# Substitutions in a minibinder against a CHAD domain-containing protein

The starting design is a 74-residue minibinder that lies against a helical face of its target, a CHAD domain-containing protein from the Terrabacteria group.

Target sequence: MKADGAPNGVEAMLASVRSKVPDLWDRAALALAAGQEHVASLALRRRRVLLHELENLTQLIASKTPHSRVRARIKAADRLLDASLSEASRTGLPPPREAVVLDLDPAVQSDLRRLRAEIRNETPSSSVSEREEGGR

Starting design: MIAELIKIMYNFGEPNVRKYIRELAKIVKKYLKGMSESEFDRQAEEVKKKASPSSRAAVNAMVESLKDLLKAEQ

Computed backbone of the complex, before any changes:
């Protein structure tokens, strides 16, 4: 028999935060398509940080960490990500005075290369518009 | 646990908020040594006031997250 609903509540919170991972990929894609490479790189960096934190949270849940502490940690990740995304949604390309010192995390650079490849391959075939379903 | 949250704040934050993270870490260390909750709130508010308007939301999120975790540890 499973415990009461408490473990499911933590898992639901974790799943909600995990669903933001593809949202960050989509934000990076929009930024890159708009020619805002450093904005795309920031979104991809946030995505990598979130993936690492999700691994940590999964490990905390697997260990017998008190649920109140796990919930507080999940809320912190969500709150910090939201604050970070609000700043990143400015119109700005911040002046990249240190463009040569941009985040050179190899994983983020690899993600950026994959994203560019997707945009190139997707443009010829994905430009086919879907019909609007209006009232269905 | 608090050290891990400091690390997460460091990783999510823009480089320009890192000095405020360091200030908050010092305040947390004092709090764990016996600073009152009202004095913690006062000092955390001073850090928030130092932040530019563009960074203040991030610093506020950090303060609120620290308070949640400190409560949960009790």
């Amino acid at each position: 028999m499973k415990a009461d609903g408490a473990p499911n509540g933590v898992e639901a919170m974790l799943a909600s935060v995990r669903s933001k991972v593809p949202d960050l990929w989509d934000r990076a894609a929009l930024a890159l398509a708009a020619g805002q490479e450093h904005v795309a790189s920031l979104a991809l960096r946030r995505r990598r940080v979130l993936l690492h934190e999700l691994e940590n949270l999964t490990q905390l849940i697997a260990s017998k960490t008190p649920h109140s502490r796990v919930r507080a940690r999940i809320k912190a990740a969500d709150r910090l990500l939201d604050a970070s995304l609000s700043e990143a949604s400015r119109t700005g390309l911040p002046p990249p005075r240190e463009a040569v010192v941009l985040d050179l995390d190899p994983a983020v650079q690899s993600d950026l290369r994959r994203l560019r490849a997707e945009i190139r391959n997707e443009t010829p075939s994905s430009s086919v518009s879907e019909r609007e379903e209006g009232g269905r | 646990m608090i050290a891990e949250l400091i690390k997460i704040m460091y990783n999510f934050g823009e480089p320009n908020v890192r000095k405020y993270i360091r200030e908050l870490a010092k305040i947390v260390k004092k709090y764990l040594k016996g600073m009152s909750e009202s004095e913690f709130d006062r000092q955390a508010e001073e850090v928030k006031k130092k932040a530019s308007p563009s960074s203040r939301a991030a610093v506020n999120a950090m303060v609120e997250s620290l308070k949640d975790l400190l409560k949960a540890e009790q």

On binder helix 1, Phe12 sits among the target's Val49, Leu50, Leu80 and Leu81, and its backbone hydrogen-bonds to target Arg46. Binder helix 4 runs along the target from Ser68 to Arg79. All structures and binding effects here are computed, and none has been tested experimentally.

## Candidate 1: F12L

Problem: What does F12L do in binder helix 1?

Solution: It is predicted to be harmful. Phenylalanine lies in the hydrophobic patch around target Val49 and Leu80, whereas the leucine candidate has no reliable placement. Hydrophobicity alone seems insufficient here.

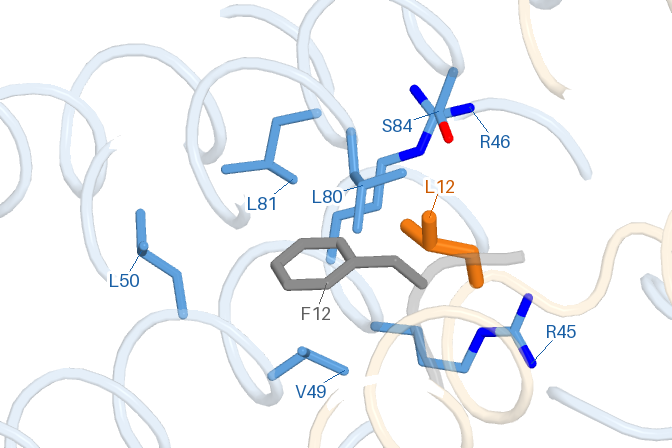
F12L near target Val49, Leu50 and Leu80, with the old side chain gray, the new one orange and target residues blue. Each close-up shows one of several predicted models, with close polar atoms joined by dashes; only those that persist from model to model count as bonds in the text.

## Candidate 2: S65Y

Problem: How does S65Y fare in helix 4?

Solution: The prediction is harmful. Serine touches target Ala76 and hydrogen-bonds to Arg79. With tyrosine the binding mode is uncertain, perhaps because the ring lacks room.

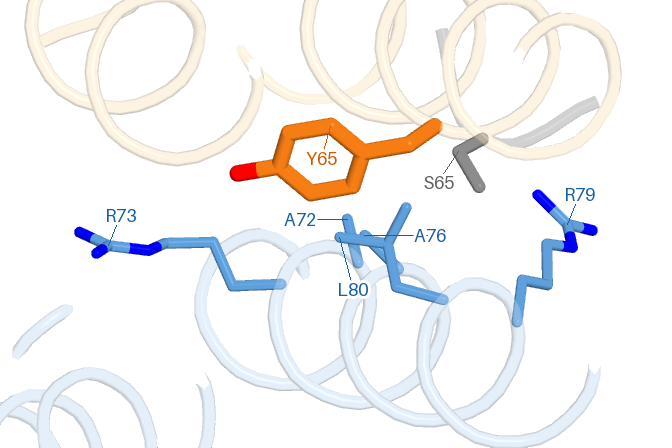
S65Y beside target Ala76 and Arg79.

## Candidate 3: A61I

Problem: What follows from A61I, also in helix 4?

Solution: This substitution is predicted to be very harmful. Alanine rests against target Arg79, but isoleucine yields no dependable complex. Its branched bulk may hold the helices apart.

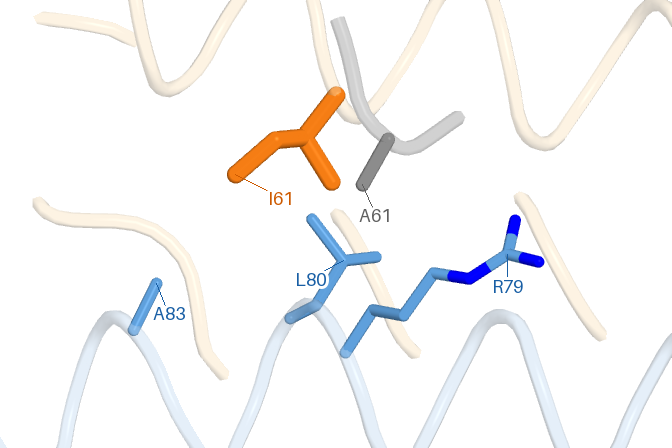
A61I with target Arg79, Leu80 and Ala83.

## Candidate 4: F12N

Problem: What happens when F12N puts an amide in helix 1?

Solution: A harmful effect is predicted. The ring's hydrophobic contacts give way to an uncertain arrangement, and polar asparagine probably suits the target's leucines poorly.

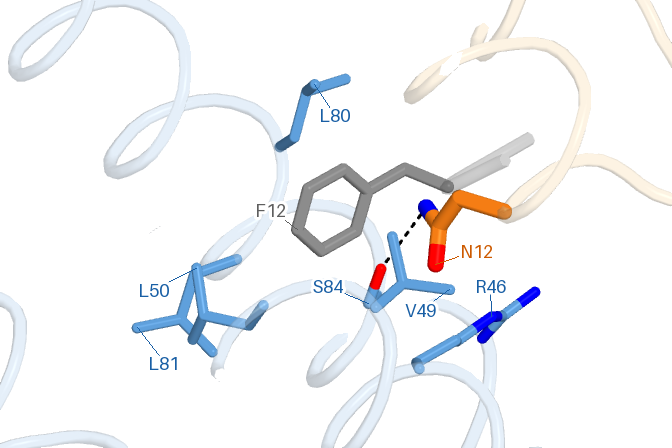
F12N among target Val49, Leu50, Leu80 and Leu81.

## Candidate 5: E4L/M62W

Problem: How does E4L/M62W, spanning helices 1 and 4, compare with the start?

Solution: The pair is predicted to be very harmful. Binder Glu4 and Met62 only graze target Arg73 and Leu80, respectively, yet their replacement leaves the docking unresolved. Tryptophan may crowd the interface, although neither substitution is isolated.

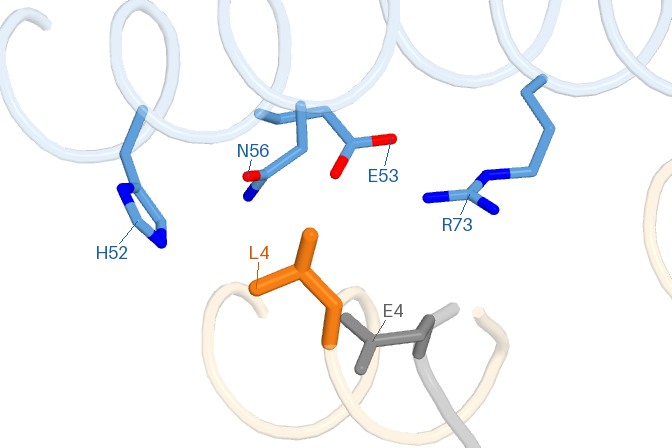
E4L near target Glu53 and Arg73.

## Candidate 6: V17Q

Problem: What is the effect of V17Q in helix 2?

Solution: It is predicted to be very helpful and becomes the running best. Valine makes no lasting target contact, while glutamine just reaches target Arg46. Elsewhere, binder Glu4 gains a salt bridge to target Arg73, and binder Glu14 meets target Leu42. A longer, polar side chain plausibly suits the arginine, though so light a contact hardly explains the size of the gain.

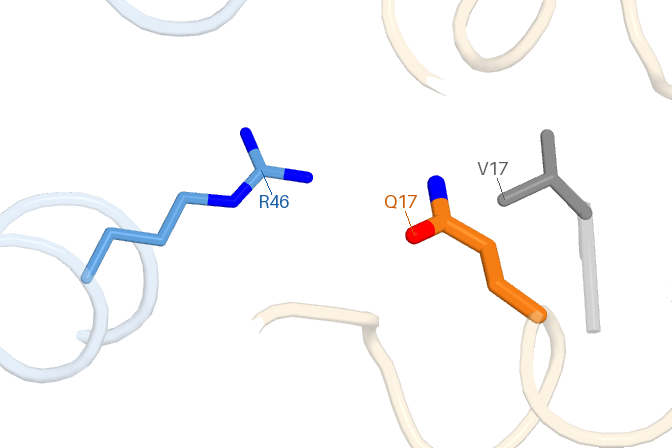
V17Q beside target Arg46.

## Candidate 7: I8E/S65Y

Problem: With Gln17 in the binder, what does I8E/S65Y do?

Solution: The combination is predicted to be very harmful. Binder Ile8 and Ser65 contact target Glu53 and Ala76, respectively; the new candidate cannot be placed reliably. Tyrosine is already unfavorable alone, and glutamate may add repulsion from Glu53.

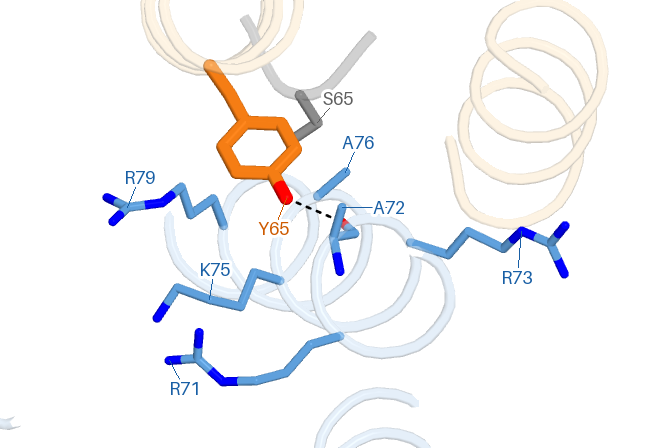
S65Y near target Ala72, Ala76 and Arg79.

## Candidate 8: N16E/I21V

Problem: How does N16E/I21V fare in helix 2?

Solution: Predicted to be helpful, both substitutions are carried forward. Binder Asn16 brushes target Glu98 and Ala99, whereas Glu16 holds no steady contact, nor does either residue at position 21. Binder Gln17, however, gains hydrogen bonds to target Arg46 and Glu87. The benefit appears indirect and cannot be assigned to either substitution.

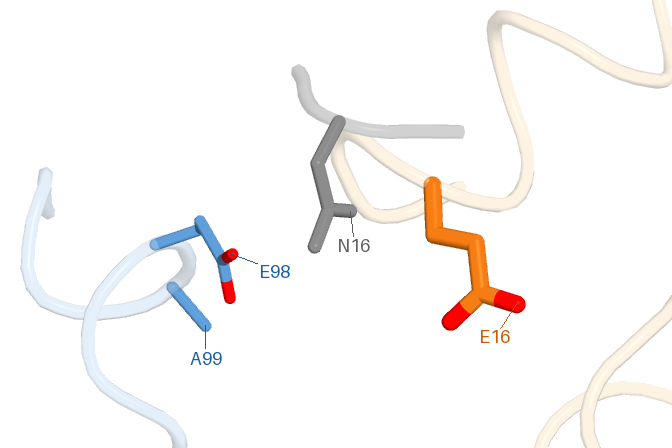
N16E with target Glu98 and Ala99.

## Candidate 9: E14I/S65T

Problem: What comes of E14I/S65T, in the loop after helix 1 and in helix 4?

Solution: Together they are predicted to be very harmful. Isoleucine removes a negative charge near target Glu87 and leans on Leu42, while threonine keeps serine's contact with target Ala76. These local changes look benign, but binder Phe12, Leu69 and Ala72 lose contacts with target Ser84, Arg73 and Ser68, respectively, suggesting a wider shift.

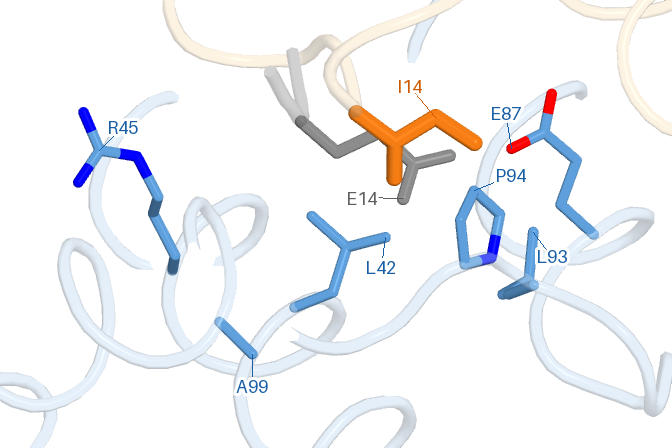
E14I near target Leu42 and Glu87.

## Candidate 10: F12S/S65F

Problem: What if F12S/S65F swaps a ring and a hydroxyl between helices 1 and 4?

Solution: The swap is predicted to be very harmful. In the running best, binder Phe12 covers the hydrophobic patch and Ser65 meets target Ala76; afterward, no clear binding mode emerges. The pair may empty one site while overfilling the other.

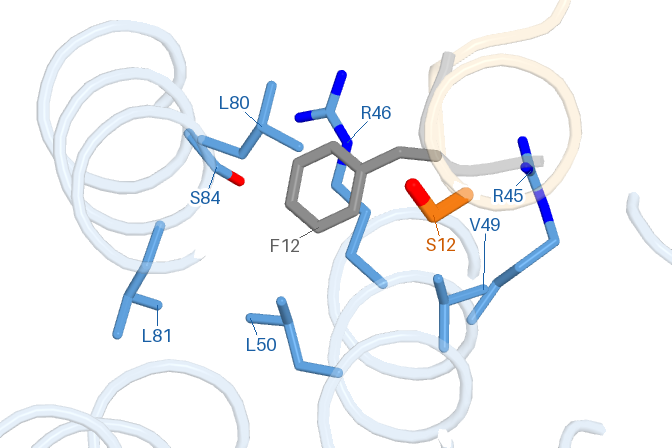
F12S, overlaid on the earlier design's pose, with target Arg46, Val49 and Leu80.

## Candidate 11: E4G

Problem: How does helix 1 respond to E4G?

Solution: The substitution is predicted to be harmless, with no real change, so the running best stands. Glutamate's salt bridge to target Arg73 disappears and glycine supplies no replacement, suggesting that this bridge is dispensable.

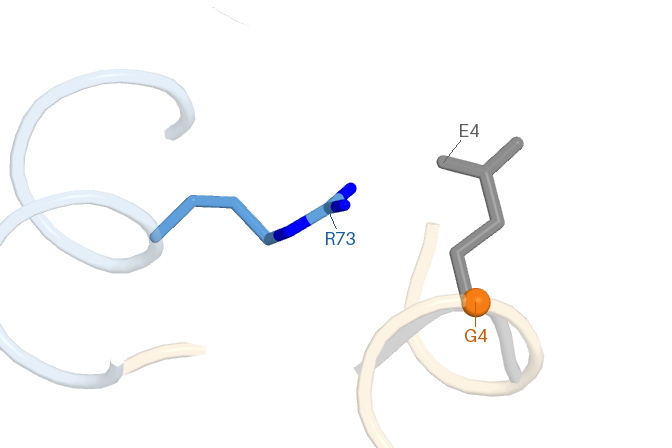
E4G beside target Arg73.

## Candidate 12: F12R

Problem: What does a positive charge from F12R do in helix 1?

Solution: A very harmful effect is predicted. Phenylalanine contacts target Arg46, Val49, Leu50, Leu80 and Ser84, while arginine leaves the complex ill defined. Burying a charge near Arg46 is probably costly.

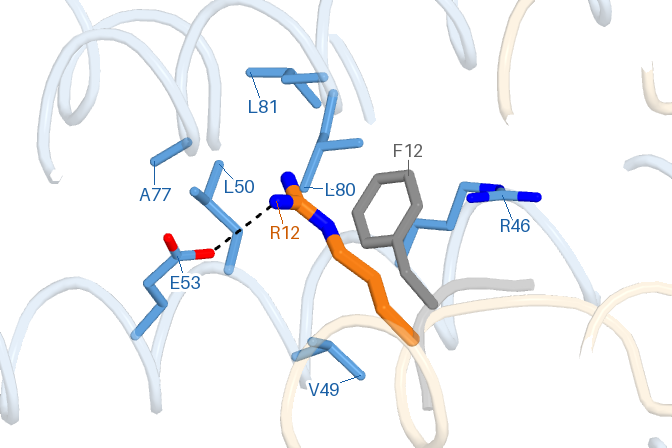
F12R among target Arg46, Val49 and Leu80.

## Candidate 13: D68N

Problem: What happens with D68N in helix 4?

Solution: It is predicted to be very harmful. Aspartate forms salt bridges with target Lys75 and Arg79, and the asparagine candidate has no trustworthy placement. Because the two side chains are similar in size, charge is the likely difference.

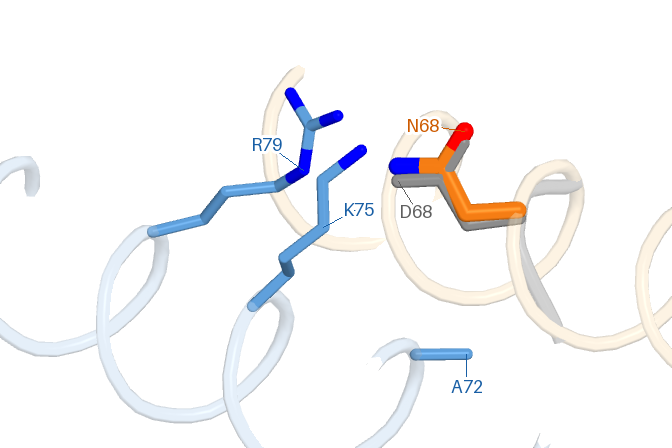
D68N, overlaid on the earlier design's pose, with target Lys75 and Arg79.

## Candidate 14: E4F/E14V

Problem: How does E4F/E14V fare in helix 1 and the following loop?

Solution: This pair is predicted to be very harmful. Binder Phe4 only skims target Arg73, replacing the salt bridge, and binder Met1 loses contact with that arginine. Valine removes the charge near target Glu87 but scarcely reaches Leu42 and Arg46. Candidates 9 and 11 cast suspicion on position 14 without isolating it.

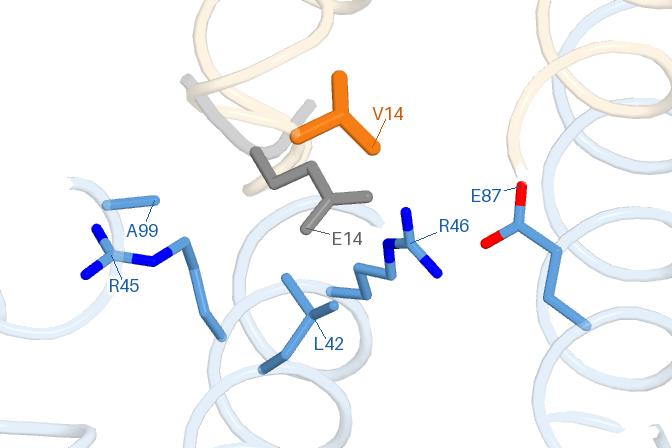
E14V near target Leu42, Arg46 and Glu87.

## Candidate 15: I8F/A58M

Problem: What follows from I8F/A58M, which enlarges side chains in helices 1 and 4?

Solution: The pair is predicted to be helpful and joins the running best. Where binder Ile8 contacts target Glu53, Phe8 also reaches Val49, Leu50, Ala77 and Leu80. Binder Ala58 grazes target Ala83 and Glu87, whereas Met58 settles against Leu80, Ala83 and Ser84. Broader hydrophobic coverage probably outweighs losses elsewhere, including binder Asn11's backbone hydrogen bond to target Arg45. Neither substitution can be credited alone.

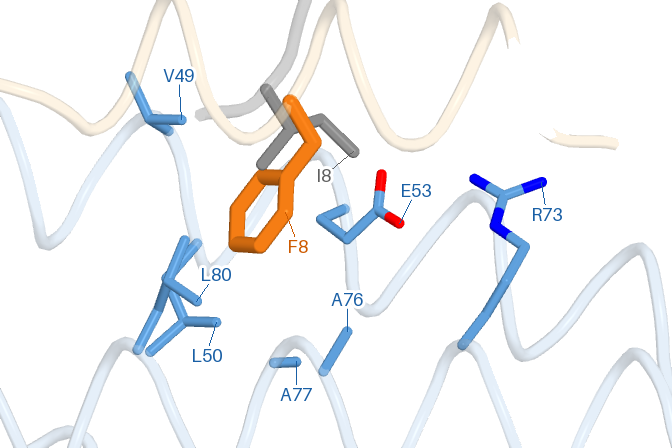
I8F among target Val49, Leu50, Glu53, Ala77 and Leu80.

## Candidate 16: N11K

Problem: What is the effect of N11K in helix 1?

Solution: It is predicted to be harmless but brings no clear gain and is not kept. Asparagine and lysine both touch target Val49, and the added charge finds no evident partner.

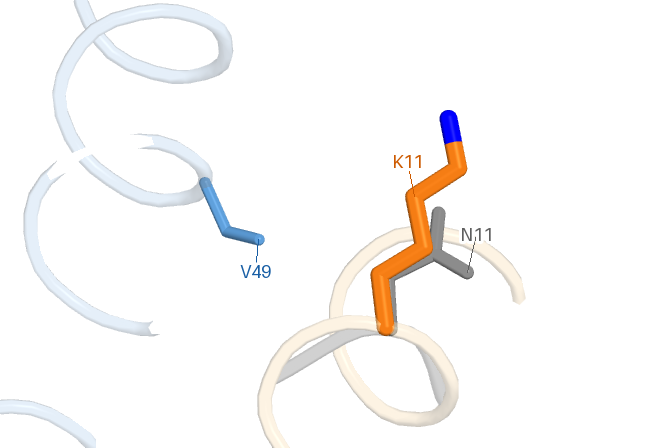
N11K beside target Val49.

## Candidate 17: M58W

Problem: How does M58W in helix 4 compare with the running best?

Solution: The prediction is harmless and about level, so methionine stays. Tryptophan retains contact with target Leu80, Ala83 and Ser84 and adds Arg46 and Glu87. The site apparently has room, but the contacts do not explain why wider coverage brings no benefit.

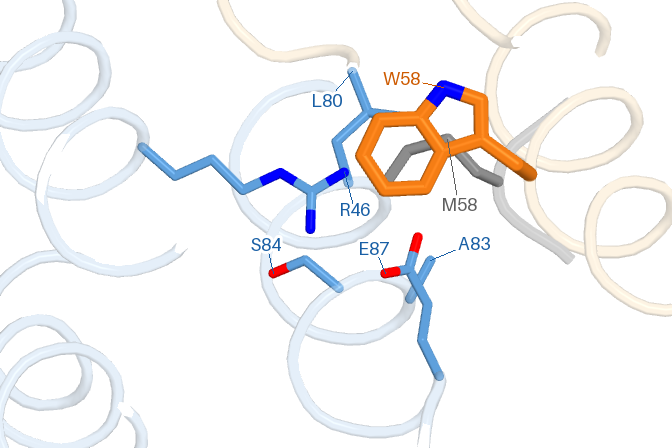
M58W with target Arg46, Leu80, Ala83, Ser84 and Glu87.

## The final design

The overall best is candidate 15, carrying I8F/N16E/V17Q/I21V/A58M. Its interface is modeled with confidence, and it is predicted to be far better than the start.

Final sequence: MIAELIKFMYNFGEPEQRKYVRELAKIVKKYLKGMSESEFDRQAEEVKKKASPSSRAMVNAMVESLKDLLKAEQ

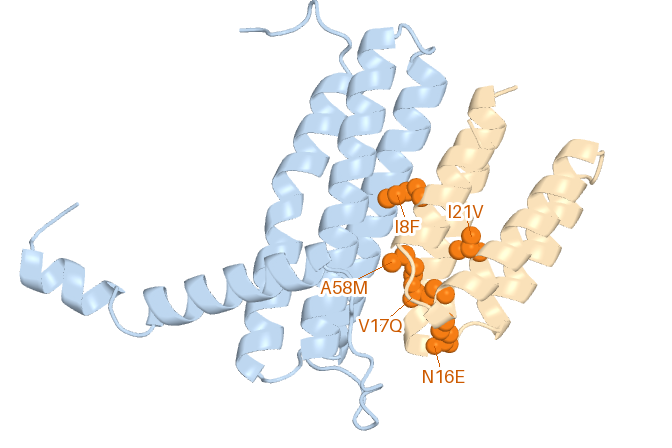
The final complex, with the target pale blue, the binder pale orange and side chains that differ from the start as orange spheres.

## What this target wants from a binder

The predictions favor hydrophobic coverage around target Val49 and Leu80, supplied by binder Phe12 together with the Phe8 and Met58 pair. Tryptophan serves about as well at position 58. They also favor polar partners around that patch: a negative Asp68 for target Lys75 and Arg79, and a hydrogen-bonding Gln17 for target Arg46 and Glu87, accompanied by binder Glu16 and Val21.

Binder positions 61 and 65 appear to need small side chains where helix 4 meets target Ala76 and Arg79. Binder position 4 tolerates glycine, and position 11 lysine. The predictions argue against replacing Phe12, neutralizing Asp68 or adding bulk at 61 and 65. Hydrophobic replacements for Glu14 also look risky, although that evidence comes only from paired substitutions.